# Antibody swaps against a CheW-like domain

An aspartate sits on a helix of a CheW-like domain-containing protein from Methylococcales, near a strand carrying a glutamate and several hydrophobic side chains. This patch faces an antibody Fv, made of heavy (HC) and light (LC) variable domains.

Target: MHANPVDNMELPDSFAVLIFAGLQLLIPQNDIFSLEPTIDMTPAALSIGGVGQLQQSNQAYALYALSAELTLLNSCPESYRIAVLMKNVNPVYGVLCEQIDTIKRDQLSIHPVPAAMRRENSPLLALALVGEEVRYISSANALSRLLSH

Starting Fv: VH: EVQLQESGPSLVKPSQTLSLTCSVTGDSITSDRWSWIRKFPGNKLEYMGYILPNGRTYYHPSLKSRISITRDTSKNQHYLQLSSVTTEDTATYYCANYALDYWGEGTLVTVSA VL: DIVLTQSPATLSVTPGDSVSLSCRASQSVYNVLHWYQQKSHESPRLLIKYASELASGIPSRFSGSGSGTDFTLSINSVETEDFGMYFCQQRADRPPTFGGGTKLEIK

Computed backbone of the complex, before any changes:
């Protein structure tokens, strides 16, 4: 009942929690293809638009680093030691983060994005409460909207 | 289709350097990370390390002082060197890509006095 | 290092039986857990990737489940070609590690 404002969204039973710059960003666990060490990134990714790239399974994954405000960074912070490679998205890409965790849907109180926060091409699909802490819900497809401009 | 083949001597004396070659066909070695794995008597598998497209390497910490993985991109080959071997290094050695979905046939290397 | 503990060490079955093989990780590996088969005198063969995704060309009698620390490989109706060694492997953290293996043998 507490998740009623988003009841016509089909949300997964489990989320990966991407942790970076004090932000906790929830992504459907099924959107994640693989976890790779950031140190394997090739930093000269100027040709593909990220802060680096990683070759896996005959695909080049552009890797992006995000701020706590979900803006693109020009370089990879040293604390971002995990590259999260996404699937079910075209083109493929990855997001760099400090830590990753898992949380189940039934541990969350899910709410719609407030009207004041809604923007064209916003990566936010919903907000989640865990206790008193607000966290963001997105997806591989929703996050890709940050990369298209 | 990616294919890998190990080659090198099957017998090495203690204290010498074990040297193996992995020949890769069907893909460029600069398009992936490439690994060495060994299987000891008793079916224990150990991931030894890998080489990245840019030539940087990762080595298992227990081997770091003795292992070298290198490559020759013009021959599409990568190499394993393991120095100061003992009888405990007797194993079947495999090359593979990083994701371990393509494996070589493996080569048994015996370290014996 | 992340330790992967496989059980049982040996599993003796008759063709047609259904079996489950366990792999337990010493810390979370998320879904970055893979299963390999190795028959006598052959190289390892990828069966399951990312805990539950069937590899190309692998029969549907194989399946995988689990996440975090507890993982299961299931074989529905074992065939004579299925006997051999089974290994789990993680690449969530370096160094990548393998389990000790389960030997599937004919009863």
């Amino acid at each position: 009942m507490h998740a009623n404002p988003v009841d016509n969204m089909e949300l997964p039973d489990s989320f990966a929690v991407l942790i970076f710059a004090g932000l906790q960003l929830l992504i459907p666990q099924n959107d994640i293809f693989s976890l790779e060490p950031t140190i394997d990134m090739t930093p000269a990714a100027l040709s593909i638009g990220g802060v680096g790239q990683l070759q896996q399974s005959n695909q080049a994954y552009a890797l992006y680093a995000l701020s706590a405000e979900l803006t693109l960074l020009n370089s990879c912070p040293e604390s971002y030691r995990i590259a999260v490679l996404m699937k079910n998205v075209n083109p493929v890409y990855g997001v760099l983060c400090e830590q990753i965790d898992t949380i189940k849907r039934d541990q969350l109180s899910i709410h719609p994005v407030p009207a004041a926060m809604r923007r064209e091409n916003s990566p936010l699909l919903a907000l989640a409460l865990v206790g008193e802490e607000v966290r963001y819900i997105s997806s591989a497809n929703a996050l890709s909207r940050l990369l298209s401009h | 289709e990616v294919q890998l083949q190990e080659s090198g001597p099957s017998l090495v004396k203690p204290s010498q350097t074990l040297s193996l070659t992995c020949s890769v066909t069907g893909d460029s070695i600069t398009s992936d990370r490439w690994s060495w794995i060994r299987k000891f008597p008793g079916n224990k598998l150990e991931y030894m390390g890998y080489i990245l497209p840019n030539g940087r390497t990762y080595y298992h910490p227990s081997l770091k002082s003795r292992i070298s993985i290198t490559r020759d991109t013009s021959k599409n080959q990568h190499y394993l060197q393991l120095s100061s071997v003992t009888t405990e290094d007797t194993a079947t050695y495999y090359c593979a890509n990083y994701a371990l979905d393509y494996w070589g046939e493996g080569t048994l290397v015996t370290v014996s006095a | 290092d992340i330790v992967l503990t496989q059980s049982p060490a040996t599993l003796s079955v008759t063709p047609g039986d259904s079996v489950s093989l366990s792999c337990r990780a010493s810390q979370s590996v998320y879904n970055v857990l893979h299963w390999y088969q190795q028959k006598s005198h052959e190289s390892p063969r990828l069966l399951i990737k990312y805990a539950s995704e069937l590899a190309s060309g692998i029969p549907s009698r194989f399946s995988g489940s689990g996440s975090g620390t507890d993982f299961t490989l299931s074989i529905n109706s074992v065939e004579t070609e299925d006997f051999g060694m089974y290994f789990c492997q993680q690449r969530a953290d370096r160094p990548p590690t393998f389990g000790g293996g389960t030997k599937l043998e004919i009863k």

All structures and outcomes here are computed, not measured, with each swap judged by how a model rates the predicted interface. Numbering is sequential along each chain. Antibody residues carry HC or LC, and unprefixed residues belong to the target. Each mutant is made from and compared with the parent, the best design so far.

## HC Tyr98Phe, LC Tyr30Leu and LC Pro96Tyr

What do these swaps do together? The mutant ranks about level with the parent, which stays. In CDR-H3, HC Phe98 lacks the hydroxyl that hydrogen-bonded to Glu36. In CDR-L1, LC Leu30 keeps the tyrosine's packing on Leu35 and Ile100 and also meets Gln29 and Ile32, while LC Ser28 gains a hydrogen bond to Thr102. LC Tyr96, in CDR-L3, grazes Glu36 and Pro37. Gains and losses may cancel.

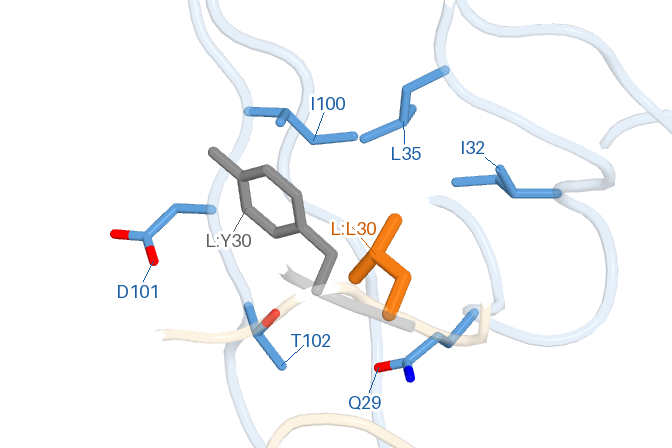
LC Tyr30Leu near Gln29, Ile32, Leu35 and Ile100, with the old side chain gray, the new one orange and target residues blue. Here and below, any dashes link polar atoms that lie close in one sampled model; the text counts only contacts that most of the models share.

## HC Leu52Tyr

How does a tyrosine fare here in CDR-H2? Predicted affinity falls sharply, and the parent stays. HC Leu52 packs against the helix residue Asp40, but the mutant cannot be placed reliably on the target. The larger ring may disturb this contact, though the cause is uncertain.

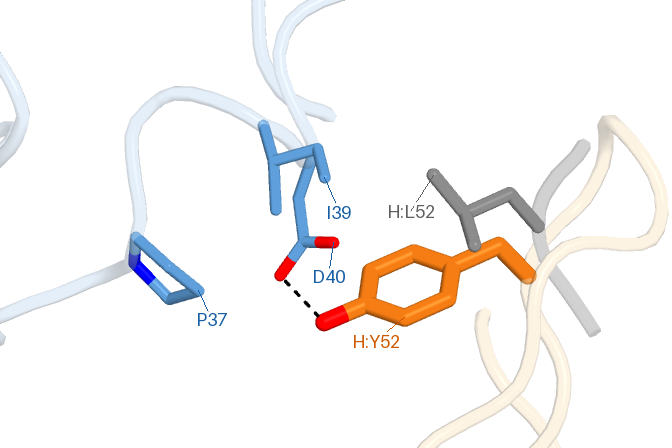
HC Leu52Tyr with Pro37, Ile39 and Asp40.

## LC Tyr30Ile

What follows from trading this ring for a branched side chain? Predicted affinity holds steady, and the swap is set aside. LC Ile30 covers Leu35 and Ile100 as the tyrosine does, and adds Gln29. This hydrophobic patch apparently accepts aliphatic and aromatic partners alike.

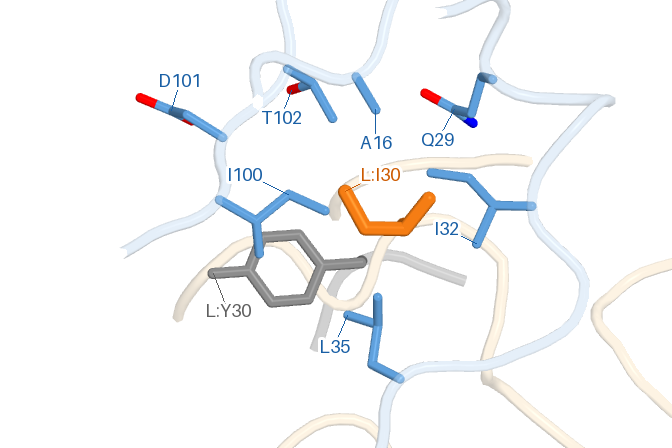
LC Tyr30Ile among Gln29, Leu35, Ile100 and Thr102.

## LC Asp93Phe

What happens when a CDR-L3 acid becomes aromatic? Predicted affinity rises, and the mutant becomes the parent. LC Asp93 has no lasting contact, whereas LC Phe93 lies against Leu35 and Ile100. Covering these nonpolar side chains probably explains the gain. Elsewhere, HC Tyr98 settles against Glu36 and LC Tyr50 leaves Ser34.

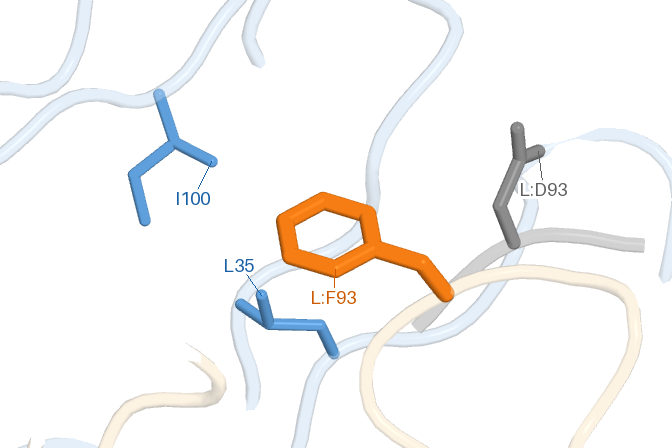
LC Asp93Phe beside Leu35 and Ile100.

## HC Ser31Lys, LC Tyr30Asp and LC Phe93Trp

How do two new charges and a larger ring fare? The predicted effect is strongly negative, so none is kept. The antibody shifts on the target. LC Asp30 gives up most of the tyrosine's broad contact, including Leu35, and forms a salt bridge with Arg81. LC Trp93 also meets Arg81, in place of Leu35 and Ile100. In CDR-H1, HC Lys31 rests on Asn58, where serine only brushed Gln55, and HC Tyr98 loses Glu36. A charge beside the hydrophobic patch is a plausible cause, but no swap is isolated.

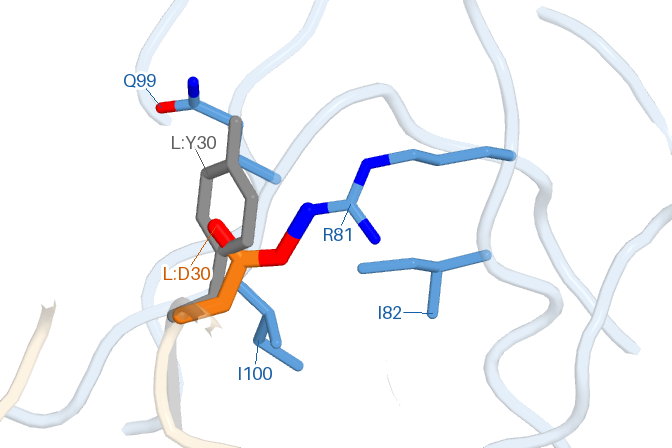
LC Tyr30Asp near Arg81, Gln99 and Ile100, with the old binder laid onto the new pose.

## HC Ala99Gln

What does a longer, polar side chain do in CDR-H3? The mutant ranks lower and is dropped. HC Ala99 makes no consistent contact, while HC Gln99 packs against Gln56. That added contact does not explain the decline.

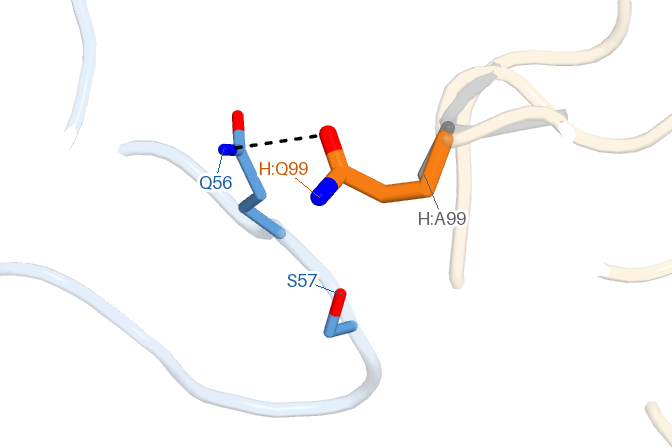
HC Ala99Gln near Gln56 and Ser57.

## HC Arg56Met

What if this CDR-H2 arginine becomes a neutral methionine? Predicted affinity falls steeply, and the arginine stays. HC Arg56 lies along Ile39 and forms a salt bridge with Asp40, and HC Met56 holds neither contact. Methionine offers length without charge, so the lost pairing with Asp40 is the likely cost.

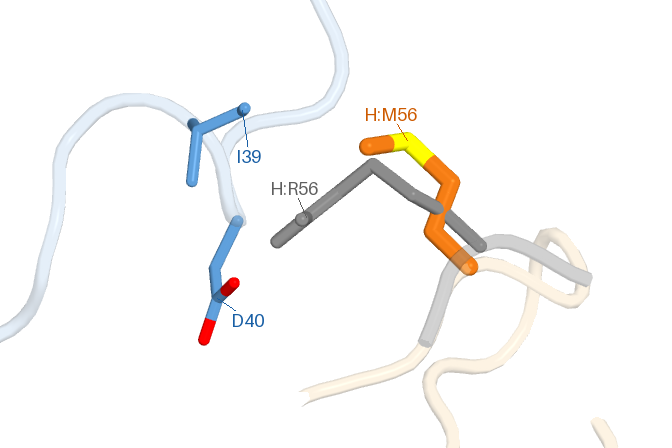
HC Arg56Met with Ile39 and Asp40.

## LC Pro96Tyr

How does this swap behave alone? The predicted effect is positive, making this the new parent. LC Pro96 has no stable contact, and LC Tyr96 only skims Glu36 and Pro37. So light a touch hardly explains the gain, and the ring may instead support CDR-L3. The earlier combination may have masked the benefit, though its parent differed too.

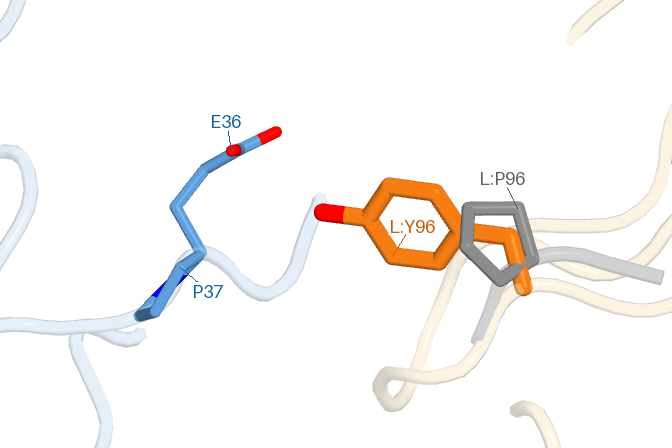
LC Pro96Tyr near Glu36 and Pro37.

## HC Leu52Tyr with the updated light chain

What does this swap do in the current parent? It ranks far lower again and is discarded. HC Leu52 still rests on Asp40, and the tyrosine mutant still has no dependable placement. The same result in two backgrounds suggests a local preference for leucine over tyrosine.

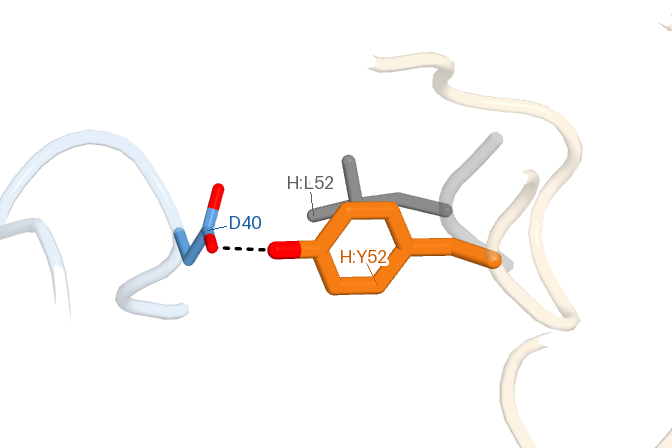
HC Leu52Tyr beside Asp40.

## LC Arg94Tyr

How does an aromatic ring fare in place of this CDR-L3 arginine? The predicted effect is heavily negative, leaving the parent unchanged. LC Arg94 lies against Pro37, while the mutant's position on the target is unresolved. The arginine's flexible stem or its charge near the acidic residues may matter.

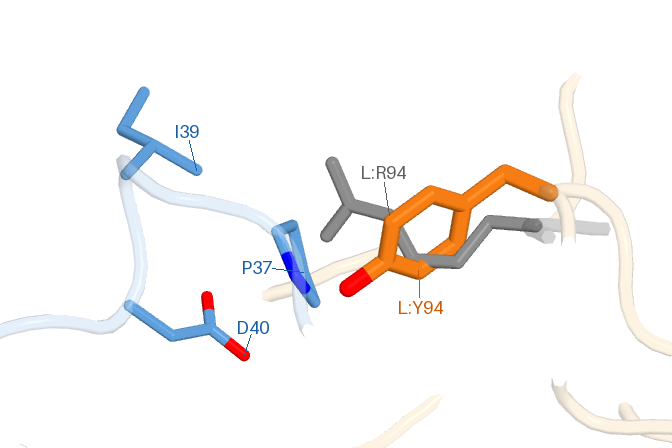
LC Arg94Tyr near Pro37, Ile39 and Asp40, with the mutant laid onto the parent's pose.

## LC Tyr30Ile, LC Val32Leu and LC Tyr50Leu

What do three aliphatic swaps do together? Predicted affinity rises, and all three pass into the parent. LC Ile30 covers less than the tyrosine but keeps Gln29, Ile100 and Thr102. LC Leu32 retains valine's contact with Ser34 and extends to Leu35. In CDR-L2, LC Leu50 stays on Phe33 and exchanges a hydrogen bond to Gln56 for packing against Lys87. LC Asn31 gains a hydrogen bond to the Gln29 backbone. The set may fit the strand more closely, but no single swap can be credited, and LC Tyr30Ile alone was neutral earlier.

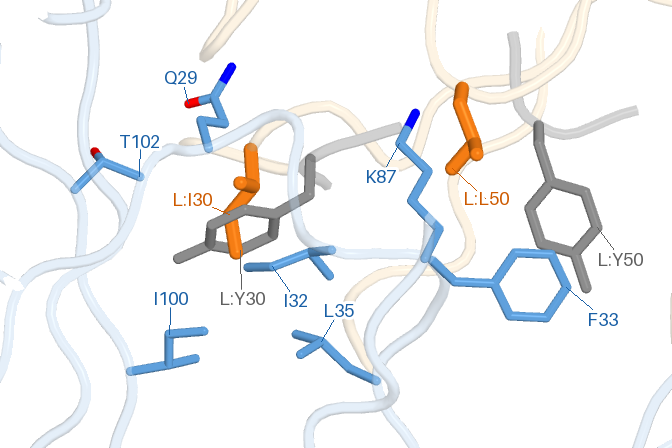
LC Tyr30Ile and LC Tyr50Leu with Gln29, Phe33, Lys87, Ile100 and Thr102.

## HC Leu52Tyr, LC Ile30Leu and LC Phe93Lys

What comes of this combination? The mutant ranks much lower, and the parent stands. This time HC Tyr52 packs on Asp40 and hydrogen-bonds to it, so the ring can fit, but HC Tyr50 loses its packing there. LC Leu30 adds Leu35 to the isoleucine's contacts, while LC Lys93 abandons Leu35 and Ile100. LC Arg94 gains a salt bridge to Asp40. Earlier single swaps point to HC Tyr52 and the loss of LC Phe93, without separating their shares.

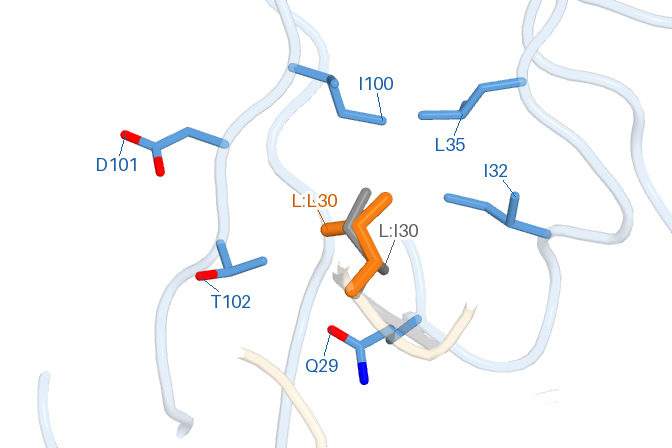
LC Ile30Leu among Gln29, Leu35, Ile100 and Thr102.

## HC Asp32Asn

What does removing this CDR-H1 charge do? The predicted effect is negligible, and the aspartate remains. Neither side chain engages the target consistently, which probably explains the indifference.

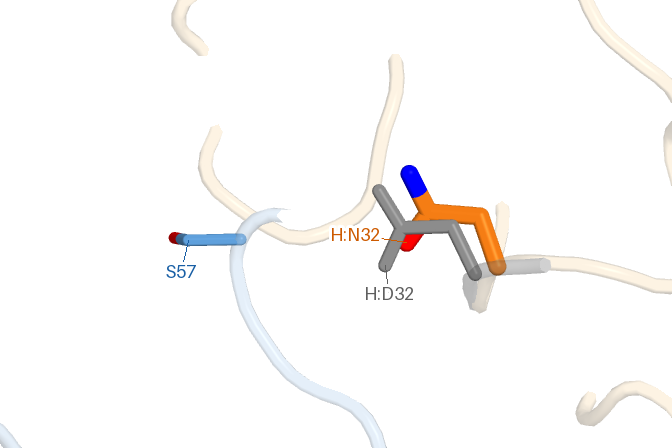
HC Asp32Asn near Ser57.

## LC Tyr96Phe

What happens without this hydroxyl? The ranking barely moves, so the tyrosine stays. LC Phe96 loses the faint contacts with Leu35, Glu36 and Pro37. LC Phe93 also slips off Leu35, and HC Arg56 loses its hydrogen bond to the Ile39 backbone. The tie suggests that the ring matters more than its hydroxyl.

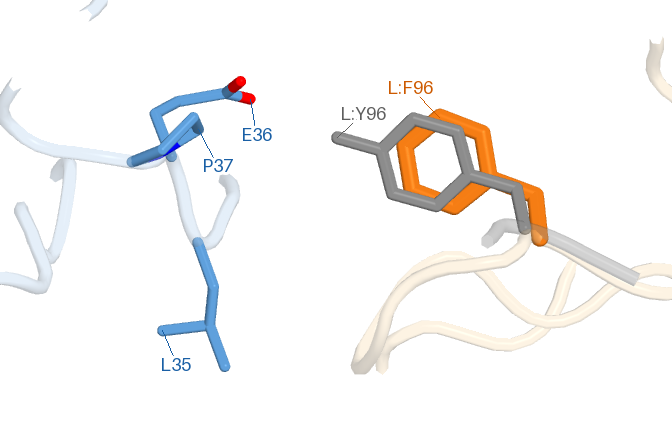
LC Tyr96Phe near Leu35, Glu36 and Pro37.

## LC Leu50Arg

How does a positive charge fare in CDR-L2? Predicted affinity is essentially unchanged, and the leucine is retained. LC Arg50 still packs on Phe33 and adds a hydrogen bond to its backbone, but brings a like charge close to Lys87, where leucine simply packed. Bond and repulsion may offset each other.

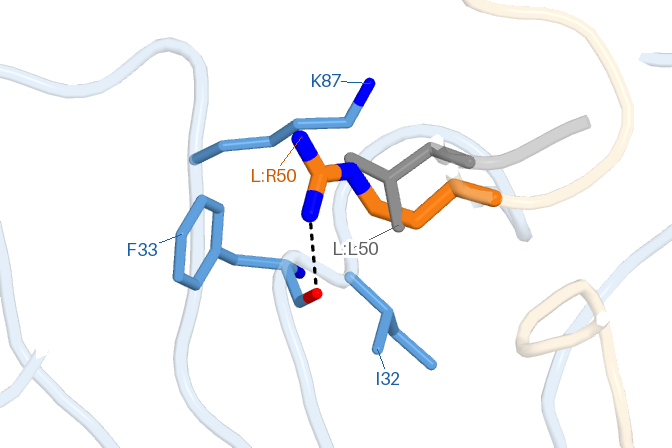
LC Leu50Arg with Ile32, Phe33 and Lys87.

## HC Tyr98Asn

What does a small amide do in this ring's place? The mutant ranks alongside the parent and is not adopted. HC Asn98 gives up Glu36, stays on Gln56 and hydrogen-bonds to Ser57. CDR-H1 gains hydrogen bonds to the backbone of Ser57 and Asn58, while HC Arg33 loses its links to Asp40 and Gln56. One polar network seems to substitute for another.

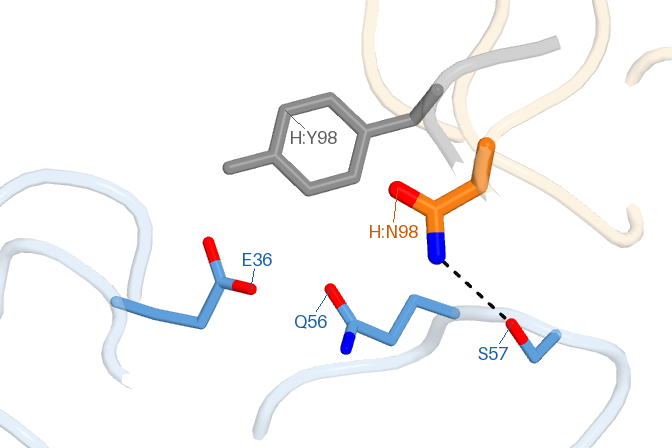
HC Tyr98Asn with Glu36, Gln56 and Ser57.

## The resulting design

The best design carries LC Tyr30Ile, LC Val32Leu, LC Tyr50Leu, LC Asp93Phe and LC Pro96Tyr, with the heavy chain unchanged. It ranks far higher than the start, and its interface is predicted with confidence.

Final Fv: VH: EVQLQESGPSLVKPSQTLSLTCSVTGDSITSDRWSWIRKFPGNKLEYMGYILPNGRTYYHPSLKSRISITRDTSKNQHYLQLSSVTTEDTATYYCANYALDYWGEGTLVTVSA VL: DIVLTQSPATLSVTPGDSVSLSCRASQSVINLLHWYQQKSHESPRLLIKLASELASGIPSRFSGSGSGTDFTLSINSVETEDFGMYFCQQRAFRPYTFGGGTKLEIK

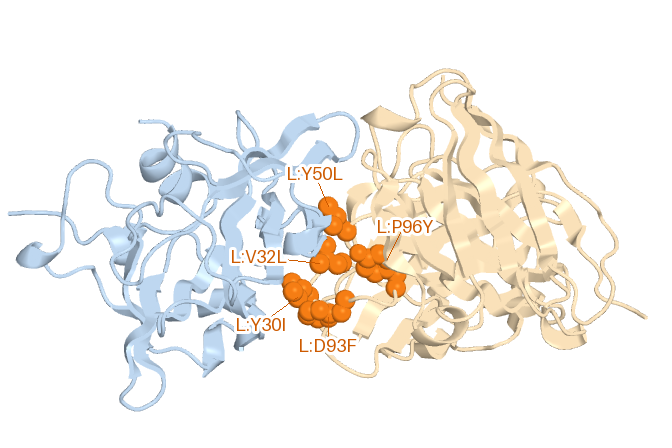
The whole final complex, with the target pale blue, the binder pale orange and side chains that differ from the start as orange spheres.

## What this target wants

Around Glu36 and Asp40, the predictions favor positive charge and hydrogen-bond donors. HC Arg56 pairs with Asp40, flanked by HC Tyr50 and a compact HC Leu52. HC Arg33, itself never swapped, bridges both acids, and LC Arg94 lies on Pro37. HC Tyr98 bonds to Glu36, although asparagine does about as well through other contacts.

Along Phe33, Leu35 and Ile100, the predictions favor hydrophobic cover from LC Phe93, LC Ile30, LC Leu32 and LC Leu50, though that last position tolerates arginine. An aromatic ring at LC 96 also appears useful despite little direct contact.

The modelled outcomes argue against tyrosine at HC 52 or LC 94, methionine at HC 56 and glutamine at HC 99. Charges at LC 30 or LC 93 also look unfavorable, with the caveat that they were introduced only alongside other swaps.